# Minibinder design against a CRM domain-containing protein

The target is a CRM domain-containing protein from Verrucomicrobiota.

Target sequence: MEPLTPSQKRALKSRAQRMEATLKLGRQGASEAFCCQLKEALSQHQLVKVRFVEFKDERKSMARHLADSVGCHLVTVVGHVAVFFQPAPLSDAQASGEESSELMA

Starting binder sequence: PFEGLENFPPAERRRRLMRLLRMDHRIIDPIFMAMHATRKRIRALKKSGEMTPEMERMLQEILRRLKRALRMASRPHRQIARHLEALRRAAQ

Every structure and binding effect described here is computed rather than measured.

## Round 1: A81K

The binder's Ala81, on helix 3, rests against target Asp68. With lysine there, predicted affinity falls sharply, and the starting design remains the running best. The variant cannot be placed reliably on the target, so no contacts explain the loss.

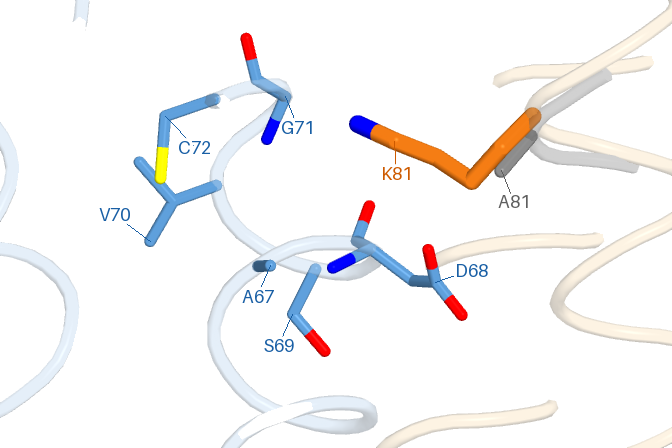
A81K overlaid on the earlier pose near Asp68 and Ser69, with the old side chain gray, the new one orange and target residues blue. Each close-up shows one of several predicted models, with close polar atoms joined by dashes; the discussion ignores those that don't recur across predictions.

## Round 2: R22N+H25Y+K40E

On binder helix 2, His25 lies against target Ala30 and His65, hydrogen-bonding to the former's backbone and to the latter. Arg22 and Lys40 have no stable partners. The predicted effect is strongly negative, and the replacements are dropped. No dependable pose emerges. Losing His25's bonds is a plausible cause, though the accompanying loss of positive charge could also matter.

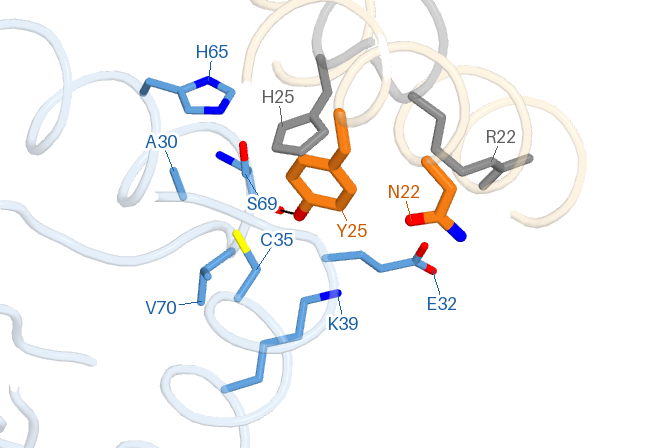
H25Y and R22N, with target Ala30, Glu32, His65 and Ser69.

## Round 3: H77F

Binder His77 leans on target His65 and hydrogen-bonds to Ser69. The replacement is predicted to strengthen binding and becomes the running best. Phe77 gives up that bond but spreads across His65, Asp68 and Ser69. Broader coverage of this target helix by a nonpolar ring probably outweighs the cost, which includes His25's bond to His65 and its packing against Ala30.

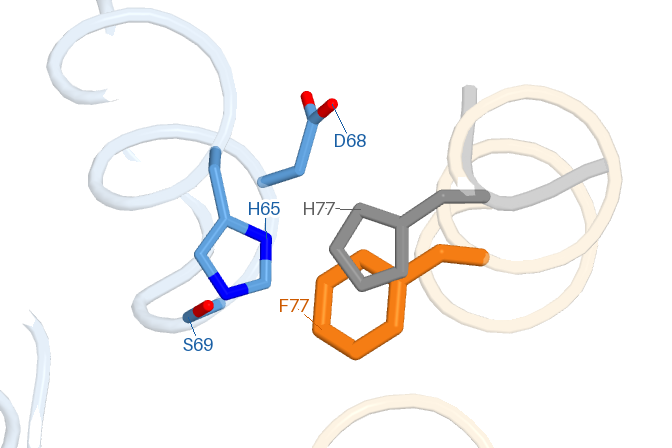
H77F, with target His65, Asp68 and Ser69.

## Round 4: R26Q+A81V+R89V

Binder Arg26 grazes target Glu32, Ala81 contacts Asp68, and Arg89 brushes Met1. This variant is predicted to bind worse and is set aside. Val81 still meets Asp68, while Gln26 and Val89 find no lasting partners. Removing two arginines may reduce attraction to an acidic site, but the replacements' effects cannot be separated.

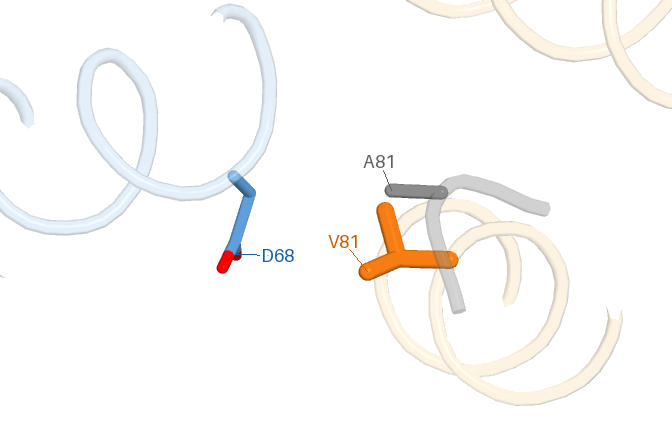
A81V, with target Asp68.

## Round 5: H25Y+F32Y+M33A

Binder His25 bonds to the backbone of target Ala30 and touches Ser31. Phe32 nestles among target Glu58, Ser61, Met62 and His65, and Met33 lies against Phe55. Predicted affinity falls steeply, leaving the running best unchanged. The binding geometry becomes uncertain. Adding a hydroxyl to a well-surrounded ring while trimming its hydrophobic neighbor may disrupt the center of the interface, and Tyr25 could contribute too.

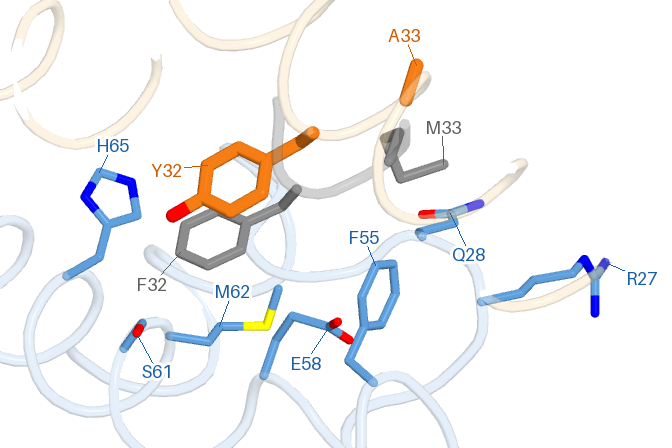
F32Y and M33A overlaid on the earlier pose, with target Phe55, Ser61, Met62 and His65.

## Round 6: D29N+P76F+R88V

Binder Asp29 only skims the target loop at Gln28, Ala30 and Ser31. Pro76 and Arg88 make no consistent contact. Predicted affinity rises, and all three replacements enter the running best.

Asn29 hydrogen-bonds to the backbones of Gln28 and Ala30 and sits against Ala30. Unlike aspartate, asparagine can both donate and accept hydrogen bonds, which suits exposed backbone. Phe76 and Val88 remain uninvolved, although indirect effects are possible. Elsewhere, binder Asp24 bonds to Ser69 and Phe32 reaches Phe55, while Phe77 slips off His65 and Asp68.

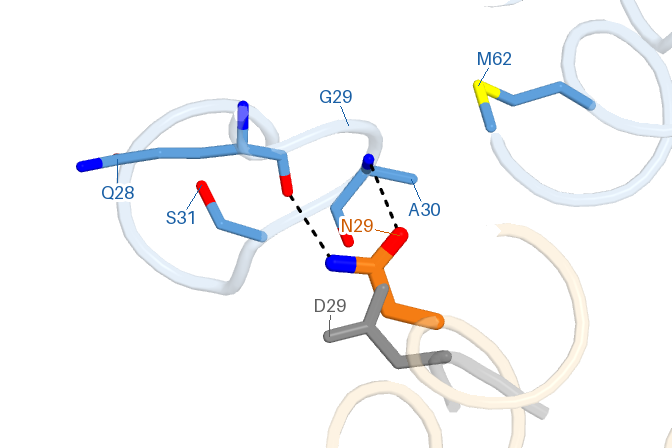
D29N, with target Gln28, Gly29, Ala30 and Ser31.

## Round 7: H25E+I28Y+F32W

Binder His25 now sits by target Glu32 and Cys35 and bonds to Ser69. Ile28 touches His65, and Phe32 occupies the patch between Phe55 and His65. The combination is predicted to weaken binding greatly and is discarded. Without a trustworthy pose, the reasons are tentative: larger rings may crowd His65, and Glu25 may repel Glu32.

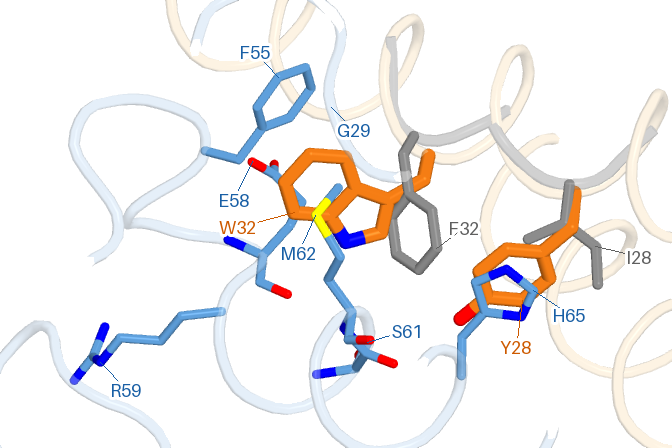
F32W and I28Y overlaid on the earlier pose, with target Phe55, Met62 and His65.

## Round 8: F32Y+H36F+R78H

Alongside Phe32 in its patch, binder His36 bonds to target Glu54 and touches Phe55, and Arg78 forms a salt bridge with Asp68. The predicted effect is heavily negative, so the running best stands.

Tyr32 bonds to Ser61 and the Met62 backbone but loses His65. Phe36 contacts Glu54 and Phe55 without a hydrogen bond, and His78 offers Asp68 a hydrogen bond in place of the salt bridge. Tyrosine's new bonds apparently cannot repay the combined losses.

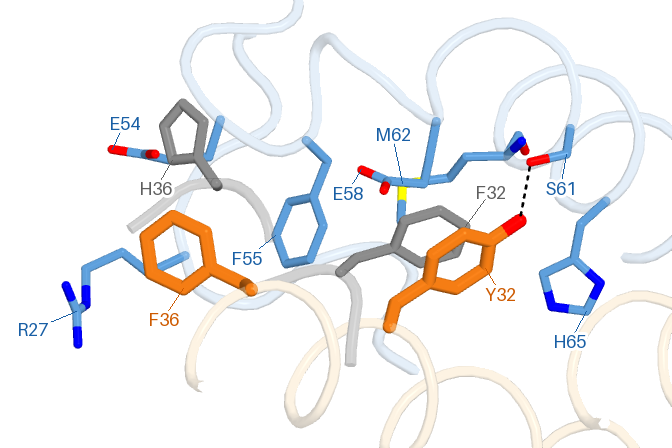
F32Y and H36F, with target Glu54, Phe55, Ser61 and Met62.

## Round 9: S74R

Binder Ser74 has no regular partner on the target. Predicted affinity is essentially unchanged, and the replacement is not kept. Arg74 does lie along target Arg64 and forms a salt bridge with Asp68. The cost of desolvating a charge beside Arg64 may cancel that attraction.

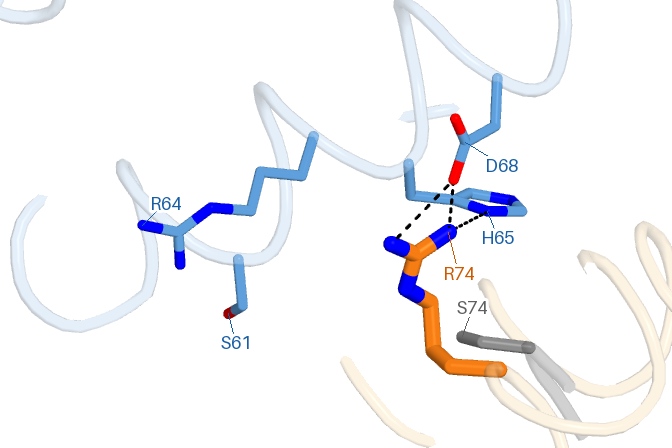
S74R, with target Arg64, His65 and Asp68.

## Round 10: N29S

Binder Asn29 holds the backbones of target Gln28 and Ala30. With serine, the design is predicted to bind much worse, so asparagine stays. Ser29 makes no persistent contact, probably because it is too short to bridge the loop. Binder Phe32 also loses Phe55, and Asp24 loses Ser69. This single replacement supports a real role for Asn29 in the modelled interface.

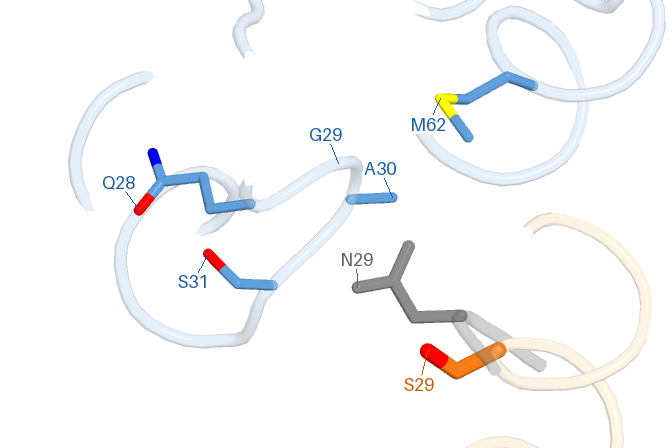
N29S, with target Gln28, Gly29 and Ala30.

## Round 11: F32I

Binder Phe32 contacts target Phe55, Glu58, Ser61, Met62 and His65. Changing it alone has a large negative predicted effect, and phenylalanine is retained. Ile32 keeps the helical partners but misses Phe55. Hydrophobicity alone seems insufficient, as the flat ring's shape and reach let it span the patch.

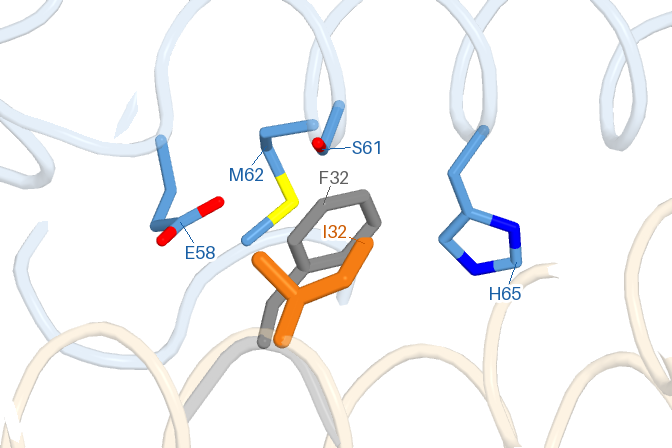
F32I, with the old binder overlaid on the new pose near target Glu58, Ser61, Met62 and His65.

## Round 12: H25V+M35N+H36I

Binder His25 and His36 bond to target Ser69 and Glu54 respectively, while Met35 rests on Glu58. Predicted affinity falls a long way, and nothing is carried forward. The complex has no well-defined arrangement. Valine and isoleucine cannot supply the histidines' hydrogen bonds, and all three new residues are poorer helix formers than methionine, so both contacts and fold may suffer.

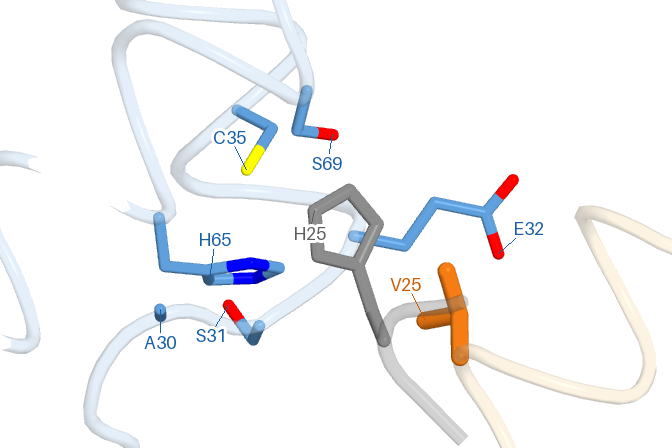
H25V overlaid on the earlier pose, with target Glu32, Cys35 and Ser69.

## Round 13: H25W+F32L+R39H

Binder His25 adjoins target Glu32, Cys35 and Ser69, and Phe32 spans its patch. Arg39 touches Asp57 and forms a salt bridge with Glu58. Together the replacements are predicted to weaken binding severely and are not adopted.

Trp25 gains packing against Ala30, Ser31 and His65 and bonds to His65 and Ser69. However, Leu32 loses Phe55 and Glu58, and His39 reduces the salt bridge to a hydrogen bond. Those losses could mask any benefit from tryptophan.

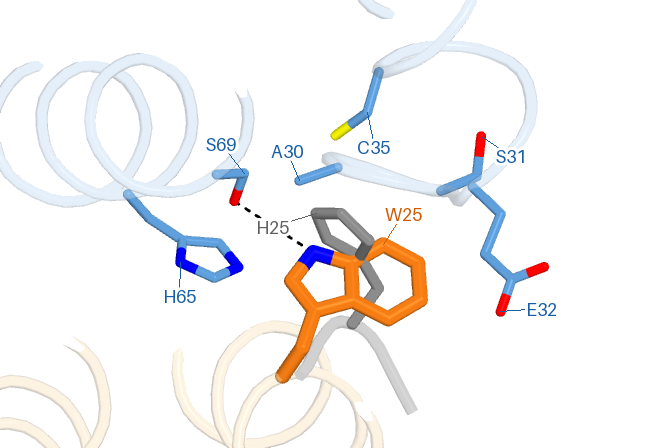
H25W, with target Ala30, Glu32, Cys35, His65 and Ser69.

## Round 14: N29D+H36F+E85I

Binder Asn29 grips the target's Gln28 and Ala30 backbone, His36 engages Glu54 and Phe55, and Glu85 scarcely reaches Met1. The variant is predicted to bind far worse, and the running best holds. Its placement is unreliable. Aspartate served in earlier designs, so the damage may come from removing hydrogen-bond donors at 29 and 36 together, with Ile85's part unknown.

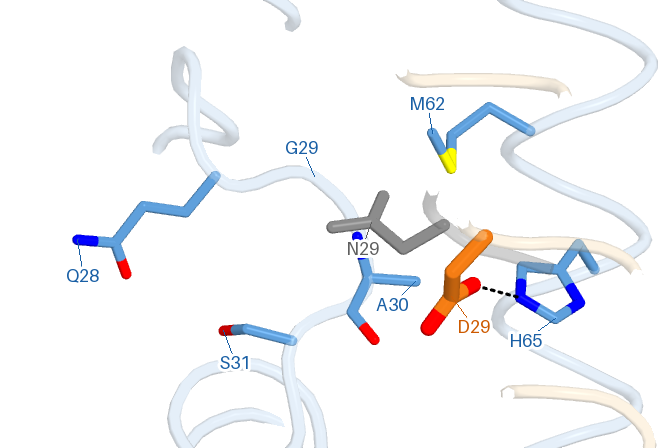
N29D, with target Gln28, Gly29, Ala30 and Ser31.

## Round 15: P30G+S74R+A81R

In the running best, binder Pro30, Ser74 and Ala81 all lack sustained target contacts. The predicted effect is positive, and this variant takes over.

Arg74 lies against target Arg64 and His65 and forms a salt bridge with Asp68. Arg81 bonds to the Ser69 backbone, while Gly30 stays uninvolved. Binder Arg26 gains a salt bridge with Glu32, and Phe77 regains His65 and Asp68, though Asp24 loses Ser69. Since S74R alone was neutral, the gain probably needs Arg81, a change in helix 2 from removing proline, or both.

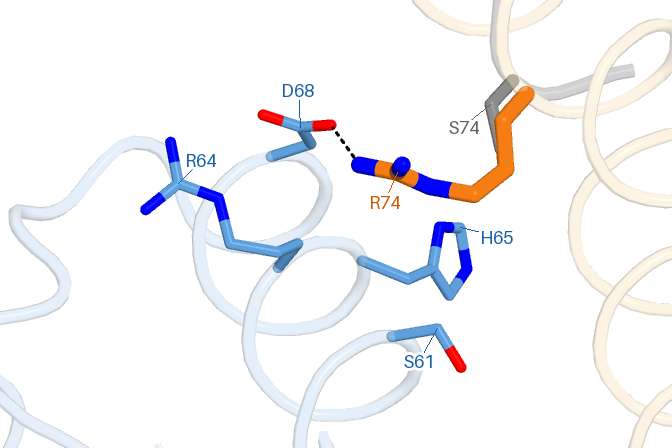
S74R, with target Ser61, Arg64, His65 and Asp68.

## Round 16: R22Y+F32L+R78Y

Binder Arg22 is in marginal contact with target Glu32, Phe32 covers its usual patch, and Arg78 pairs with Asp68. Predicted affinity falls markedly, so the replacements are dropped.

Tyr22 and Tyr78 hydrogen-bond to Glu32 and Asp68 respectively, but the salt bridges from binder residues 26, 74 and 78 disappear. Leu32 again misses Phe55 and Glu58. Weaker charge pairing and reduced central packing probably both contribute.

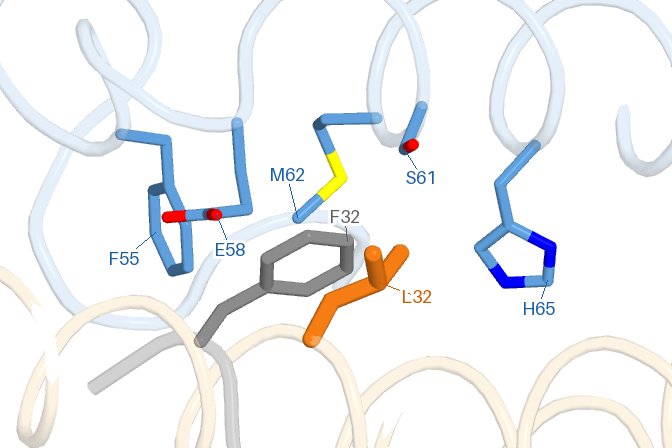
F32L, with target Phe55, Glu58, Ser61, Met62 and His65.

## Final design

The overall best comes from round 15 and carries D29N+P30G+S74R+P76F+H77F+A81R+R88V. It is predicted to bind far better than the starting design, with a confidently modelled interface.

Final binder sequence: PFEGLENFPPAERRRRLMRLLRMDHRIINGIFMAMHATRKRIRALKKSGEMTPEMERMLQEILRRLKRALRMARRFFRQIRRHLEALVRAAQ

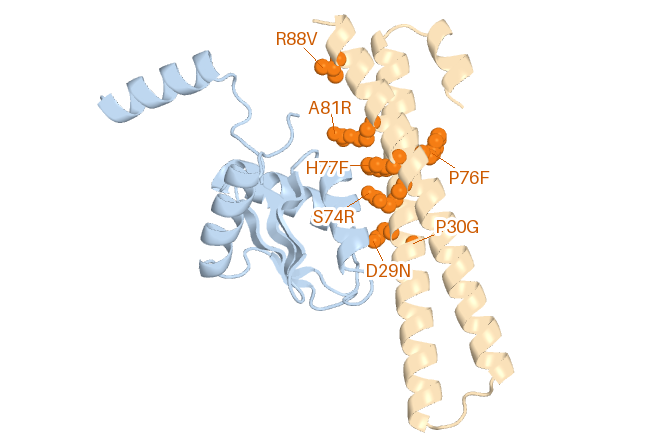
The final complex, with the target pale blue, the binder pale orange and side chains that differ from the start as orange spheres.

## What the target wants

The predictions favor phenylalanine at binder position 32, spanning target Phe55, Met62 and His65, and asparagine at 29, bonding to the Gln28 and Ala30 backbone. They also favor phenylalanine over histidine at 77, against His65, Asp68 and Ser69. Single replacements support each of these choices. Binder Ile28, Met33 and Met35 supply the surrounding nonpolar packing.

Around this center, the predictions favor hydrogen-bonding histidines at binder positions 25 and 36, and arginines facing the target's acids: 26 toward Glu32, 39 toward Glu58, 43 toward Asp57, and 74 and 78 toward Asp68. The evidence here comes mostly from combined replacements or modelled contacts, and Arg74 brings no predicted gain alone. Position 81 accepts arginine in the final combination, although lysine fares badly in the starting design.

The predictions argue against aliphatic side chains at 32, serine at 29, and combinations that sacrifice the histidines' bonds or the salt bridges. Tyrosine and tryptophan at 32 appear only in combinations predicted to bind much worse. New contacts at the edge do not appear to compensate for a weakened center.